# Shaping a minibinder for an Aha1-like domain

The target is an Activator of Hsp90 ATPase homologue 1/2-like C-terminal domain-containing protein, or possibly one domain of it. Its site spans strands, helices and loops, mixing aromatic residues and methionines with polar and acidic groups.

Target sequence: MNKNNLVVDRSARSYTMSRVFSAPRELVWKASTDPELMPKWWGPSYLTTVVDKMDLKVGGVWRMIQTDSQGNVYAFNGIYKEIDPPSRLSMTFEFEPMAGHISTETLVFEELPGGRTKIIATTTFNTLEDLEGMLQSGMESGAVESWDRLEELLETVKA

Starting minibinder, 94 residues: GMAGHAFANVLAYAFVALRRVERKLGEDAFEALADEYRDSDDDDDEAAFFRAYVELQDLLERKKDEGMTDADEEEVMRLAGRIVRLYVRYFKNR

Here is the predicted structure of the unmutated complex.
Amino acid sequence: MNKNNLVVDRSARSYTMSRVFSAPRELVWKASTDPELMPKWWGPSYLTTVVDKMDLKVGGVWRMIQTDSQGNVYAFNGIYKEIDPPSRLSMTFEFEPMAGHISTETLVFEELPGGRTKIIATTTFNTLEDLEGMLQSGMESGAVESWDRLEELLETVKA
Amino acid sequence: GMAGHAFANVLAYAFVALRRVERKLGEDAFEALADEYRDSDDDDDEAAFFRAYVELQDLLERKKDEGMTDADEEEVMRLAGRIVRLYVRYFKNR
């Protein structure tokens, strides 16, 4: 069963992915903004993930570095655009070797009954071309895996 | 994006690079170059780009029904990263 929903809007050059997590909104927010927690879910276990920067303020820089078993480095960075805890987070996203191919991501954290949270993540590209390339990669399945790891983390984290 | 992890994101950016090169050259020319460079030992950036593409496609095809091990995913990421870097070095500004 695919626990994520994906909606593509080509006229807006965007896709929106959403999922409900069995955790309170404050905890889901923390897992998404705490440099001690984010490496535990934002990457497959065979990569070493390091938060190089996470300056959580509008205009602040974030940078994540992932290293494989052979020492290959894959680094990503961006700038925070909106921060409205615990409900809304927006930033730019860029893979460092592919400089200039930037997306803007907006995460909305909706509070649901029963101590649950829905994440609605919209990614908007500067060009339709980049959106189409992203979709062709099959990136949805990787996003499902990443959010599966987030769900596992949330289950183990004590309030 | 932030929802994905390095494997998904690196692969996605490689596909962005591949699509941009394909649009620039045209689909037929792109595939003809891929065929030409498949078994080439040329060491220039164009040859390296297309060999990395071919290797990536062959690997994804071999593993489509079996799923991937962690080692398979690391190899996909290595090939994808190479495609991105060669795209930027050779194709992006030409």

Every structure and binding outcome here is computed, not measured. Each mutation is made in the binder, on the best design so far, called the template.

## Helix 4 and the target's loops

E74D shortens a binder glutamate that lies against target Y46, D68 and S69 and hydrogen-bonds to S69. Which binds more strongly, mutant or template? The template is predicted to, by a wide margin. Aspartate only grazes target S69 and Q70, and the binder shifts position. Since the charge is unchanged, glutamate's extra reach is probably what matters.

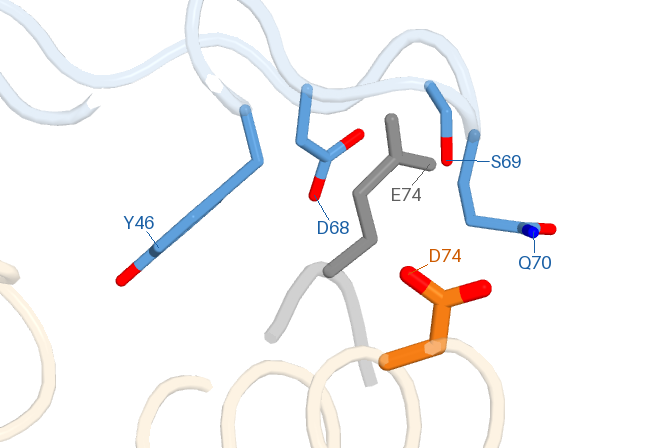
E74D beside target Y46, D68, S69 and Q70, with the old side chain gray, the new one orange and target residues blue. Only one of the repeated predictions is pictured each time, with dashes for its possible hydrogen bonds; the text follows the consensus of the predictions, so the two can differ.

## Helix 1 and the fold around it

F15Y adds a hydroxyl to a helix 1 ring resting on target G133, Q136 and S137. Does it raise binding? In the prediction it does, and this mutant becomes the template. Tyrosine keeps Q136 and S137, while binder L11 and the backbone of binder A8 also engage S137. The helix may sit better on this polar stretch.

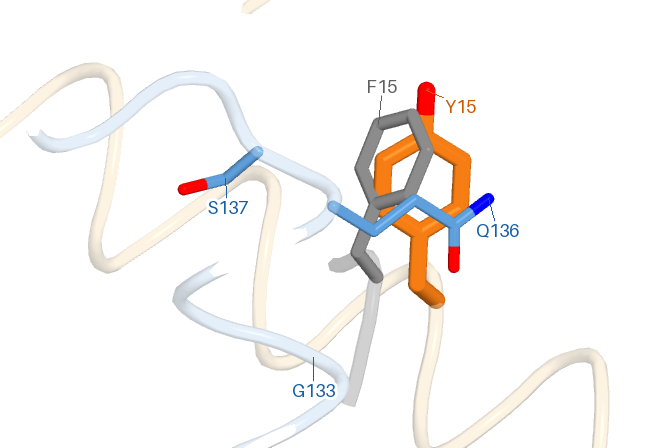
F15Y beside target G133, Q136 and S137.

F50S removes a helix 3 ring that has no consistent contact with the target. Does that compromise binding? Yes, predicted binding drops. Serine makes no lasting contact either, so direct interactions do not explain the loss. The phenylalanine may support the binder's own fold.

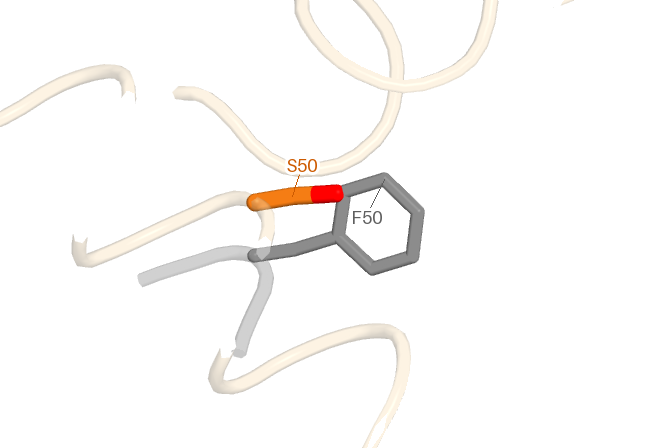
F50S, with no target residue close enough to draw.

A8S adds a hydroxyl to an alanine that touches target M139 and hydrogen-bonds through its backbone to target S137. Is mutant or template the stronger binder? Neither; they look equivalent in the model. Both interactions survive, as might be expected of another small residue.

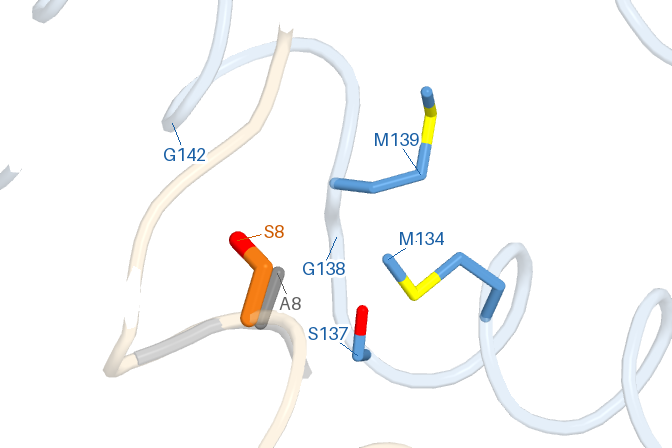
A8S near target M134, S137, M139 and G142.

Y15T replaces the ring lying on target Q136 and S137 with a small, branched side chain. Does binding improve? No, it is predicted to weaken. Threonine touches both residues and target G133, but binder A8 loses its backbone bond to S137. A hydroxyl seemingly cannot do tyrosine's job without the ring.

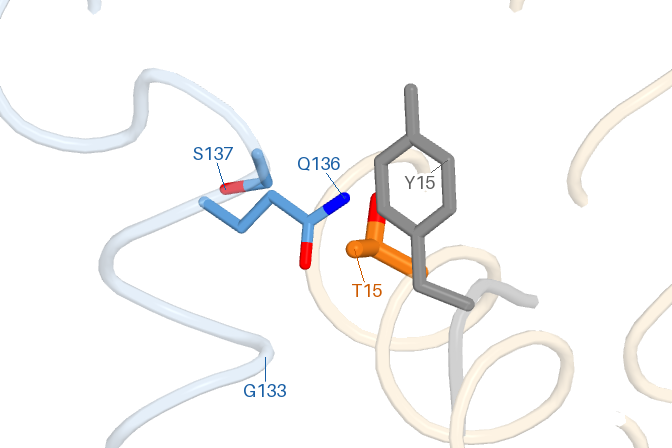
Y15T beside target G133, Q136 and S137.

## Around the target's aromatic patch

N9R puts a long, positive side chain where asparagine meets target F76 and F93. Does binding suffer? No, the mutant is predicted to match the template, which is kept. Arginine contacts target F93, F125 and M134 and hydrogen-bonds to S103. The cost of burying a charge may cancel these gains.

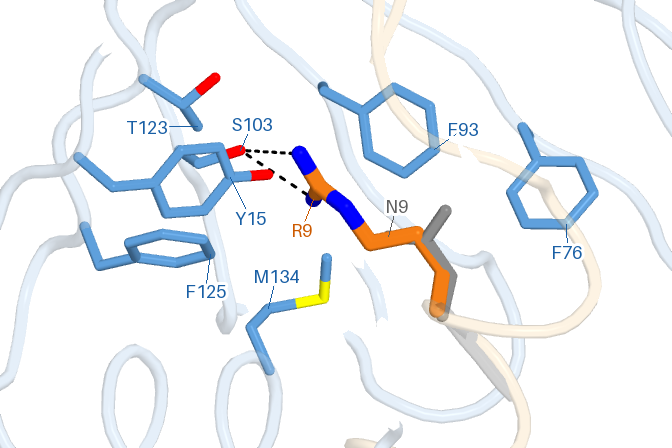
N9R among target F76, F93, S103, F125 and M134.

N9S instead shrinks that asparagine beside target F76 and F93. Which version holds the target better? The prediction does not separate them. Serine retains only F93, suggesting that little depends on this particular side chain.

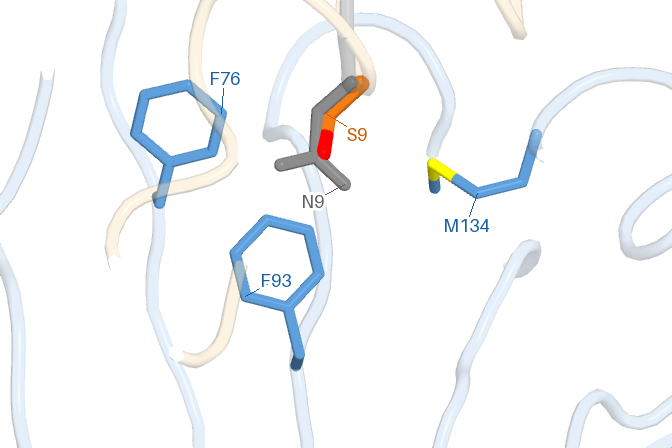
N9S near target F76, F93 and M134.

M77L alters a helix 4 methionine that touches target Y46, L47 and Y74, with a backbone hydrogen bond to Y74. Does it strengthen binding? No, computed binding is flat. Leucine still rests against L47 and Y74, and that hydrophobic contact may be enough.

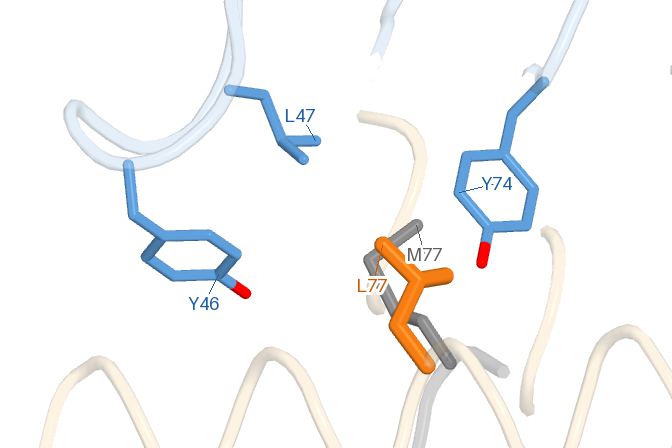
M77L beside target Y46, L47 and Y74.

V10Q introduces an amide where a helix 1 valine nestles against target Y74 and F95. Is binding compromised? Yes, the predicted loss is large. Glutamine keeps F95 but loses Y74, and binder A6 leaves target F76. These rings probably suit a compact, nonpolar side chain better than one needing hydrogen-bond partners.

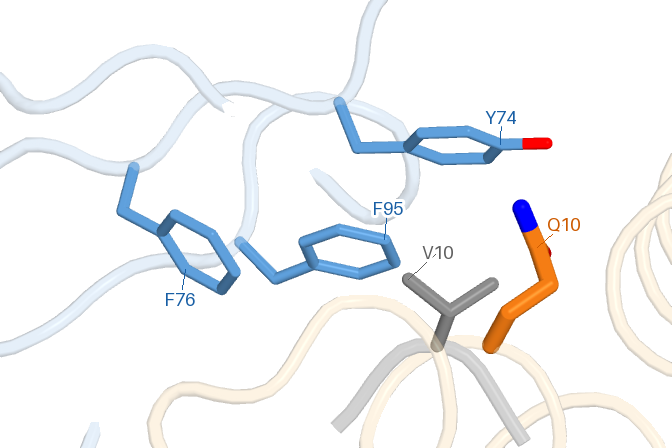
V10Q among target Y74, F76 and F95.

## Near the target's M98 loop, and within the binder

Y13M puts a flexible side chain in place of a ring touching target F95, M98, H101 and D130. Which binds more strongly? The mutant appears stronger in the model and becomes the template. Methionine keeps all but D130, and binder V10 now reaches target F76. A slimmer residue may let helix 1 settle more snugly.

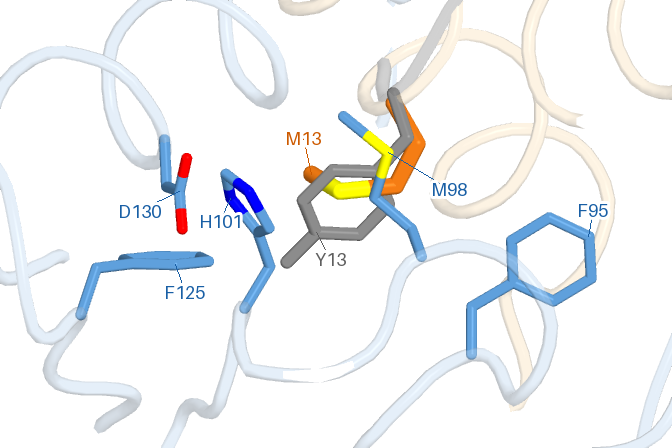
Y13M among target F95, M98, H101 and D130.

F50S is now made on this template, where the phenylalanine still lacks a stable target contact. Does it raise binding here? No, it lowers predicted binding sharply. Serine also stays out of the interface, yet contacts rearrange, and binder V10 loses target F76. An indirect effect through the fold is again plausible.

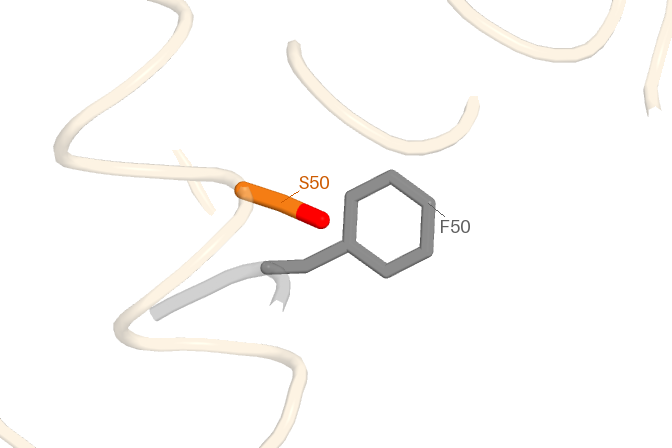
F50S, with no target residue within drawing range.

A17L enlarges an alanine that just brushes target M98. Does this harm binding? Yes, severely, according to the prediction. Leucine finds no lasting target contact, while binder V16 loses M98 and binder V10 loses target F76. The extra bulk likely disturbs how helix 1 sits.

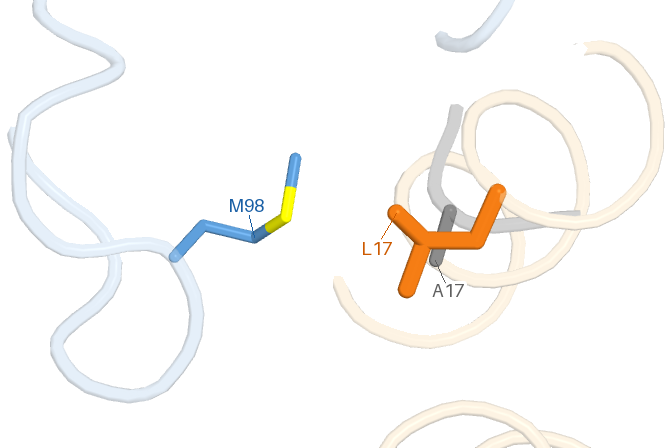
A17L near target M98.

N9R is tried on the current template, whose asparagine touches target F93 and M134. Does mutant or template come out ahead? Neither; modelled binding is about equal. Arginine meets target F76 and F93 and again bonds to S103, so a new hydrogen bond need not bring a net gain.

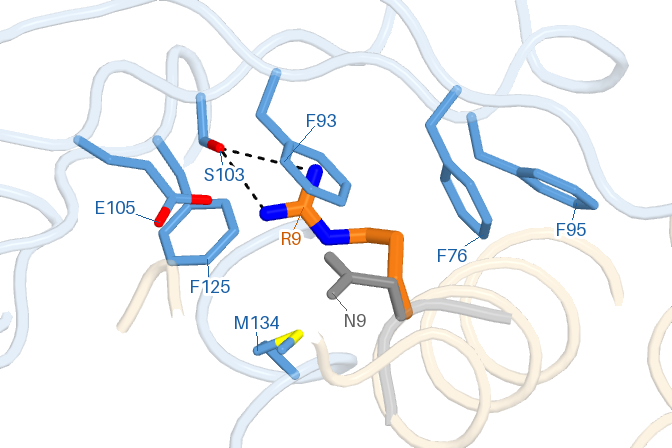
N9R among target F76, F93, S103 and M134.

M13E places a negative charge where methionine contacts target F95, M98 and H101. Does binding rise? No, it is predicted to stay level, and methionine remains. Glutamate keeps those neighbors and hydrogen-bonds to H101. Both side chains are slender and flexible, so shape may matter more here than hydrophobicity.

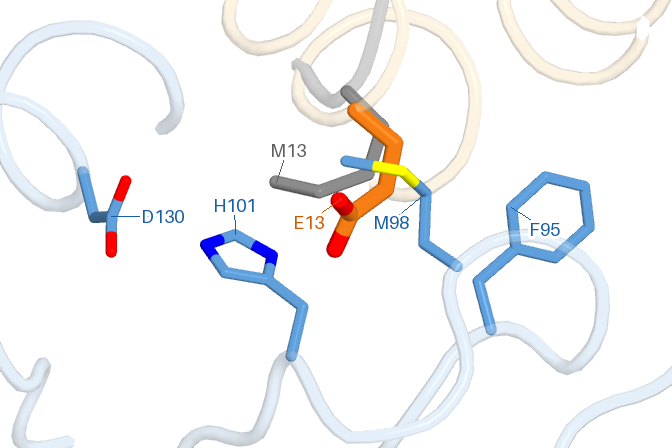
M13E among target F95, M98, H101 and D130.

Y53F removes the hydroxyl from a helix 3 tyrosine with no regular target contact. Is there a cost to binding? No, the mutant is computed to match the template. Phenylalanine likewise stays clear of the target, and its ring presumably preserves any internal packing.

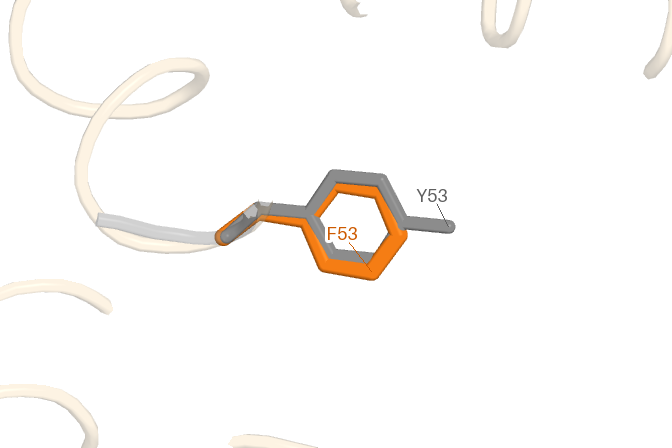
Y53F, with no target residue near enough to show.

## The target's acidic helices

R19A trims a helix 1 arginine that only skims target Q136. Which design binds more tightly? They are predicted to be about even. Alanine makes glancing contact with target E129, and the arginine apparently contributes little.

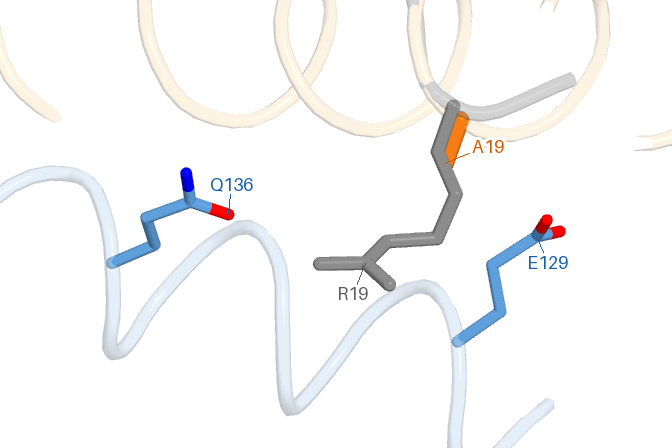
R19A near target E129 and Q136.

E73R reverses the charge of a helix 4 glutamate that leans on and hydrogen-bonds to target Y46, close to the negative target E145. Does the reversal help? No, predicted binding is essentially unchanged. Arginine still touches Y46 but loses the hydrogen bond, which may offset any relief from repulsion.

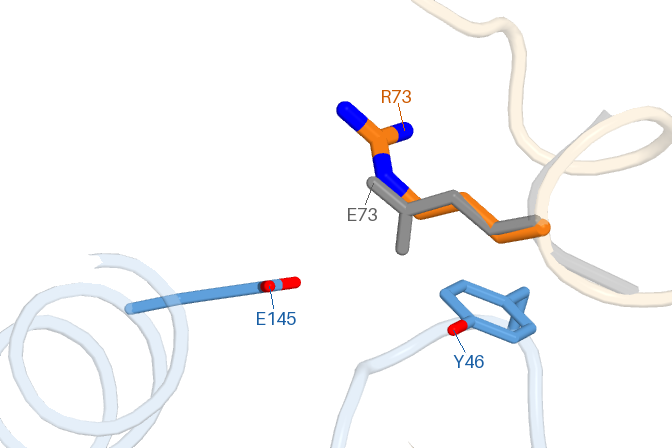
E73R beside target Y46 and E145.

## The whole interface

The best design carries F15Y and Y13M. It is predicted to bind better than the starting design, with a confidently modelled interface.

Final sequence: GMAGHAFANVLAMAYVALRRVERKLGEDAFEALADEYRDSDDDDDEAAFFRAYVELQDLLERKKDEGMTDADEEEVMRLAGRIVRLYVRYFKNR

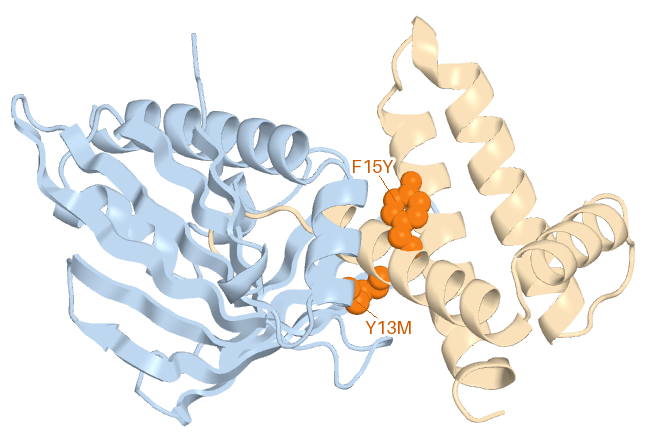
The final complex, with the target pale blue, the binder pale orange and the Y13M and F15Y side chains as orange spheres.

The predictions favor a binder that presents helices 1 and 4 to the target while its N-terminal backbone hydrogen-bonds to target W42 and E105. On helix 1, they favor a compact hydrophobic residue at position 10 against target Y74, F76 and F95, a slender side chain at 13, and tyrosine at 15 over target Q136 and S137. On helix 4, they favor glutamate at 74, long enough to reach target S69, and accept methionine or leucine at 77. Binder R20 and R23 form salt bridges with target E129, and binder V84 and Y87 cover target M98, though no mutant tests these positions.

Binder positions 8, 9, 19, 53 and 73 tolerate the substitutions tried, without predicted gain. The predictions argue against shortening binder E74, putting polar glutamine at 10, giving up the ring at 15, or adding bulk at 17. They also favor keeping binder F50, even though it lies outside the interface.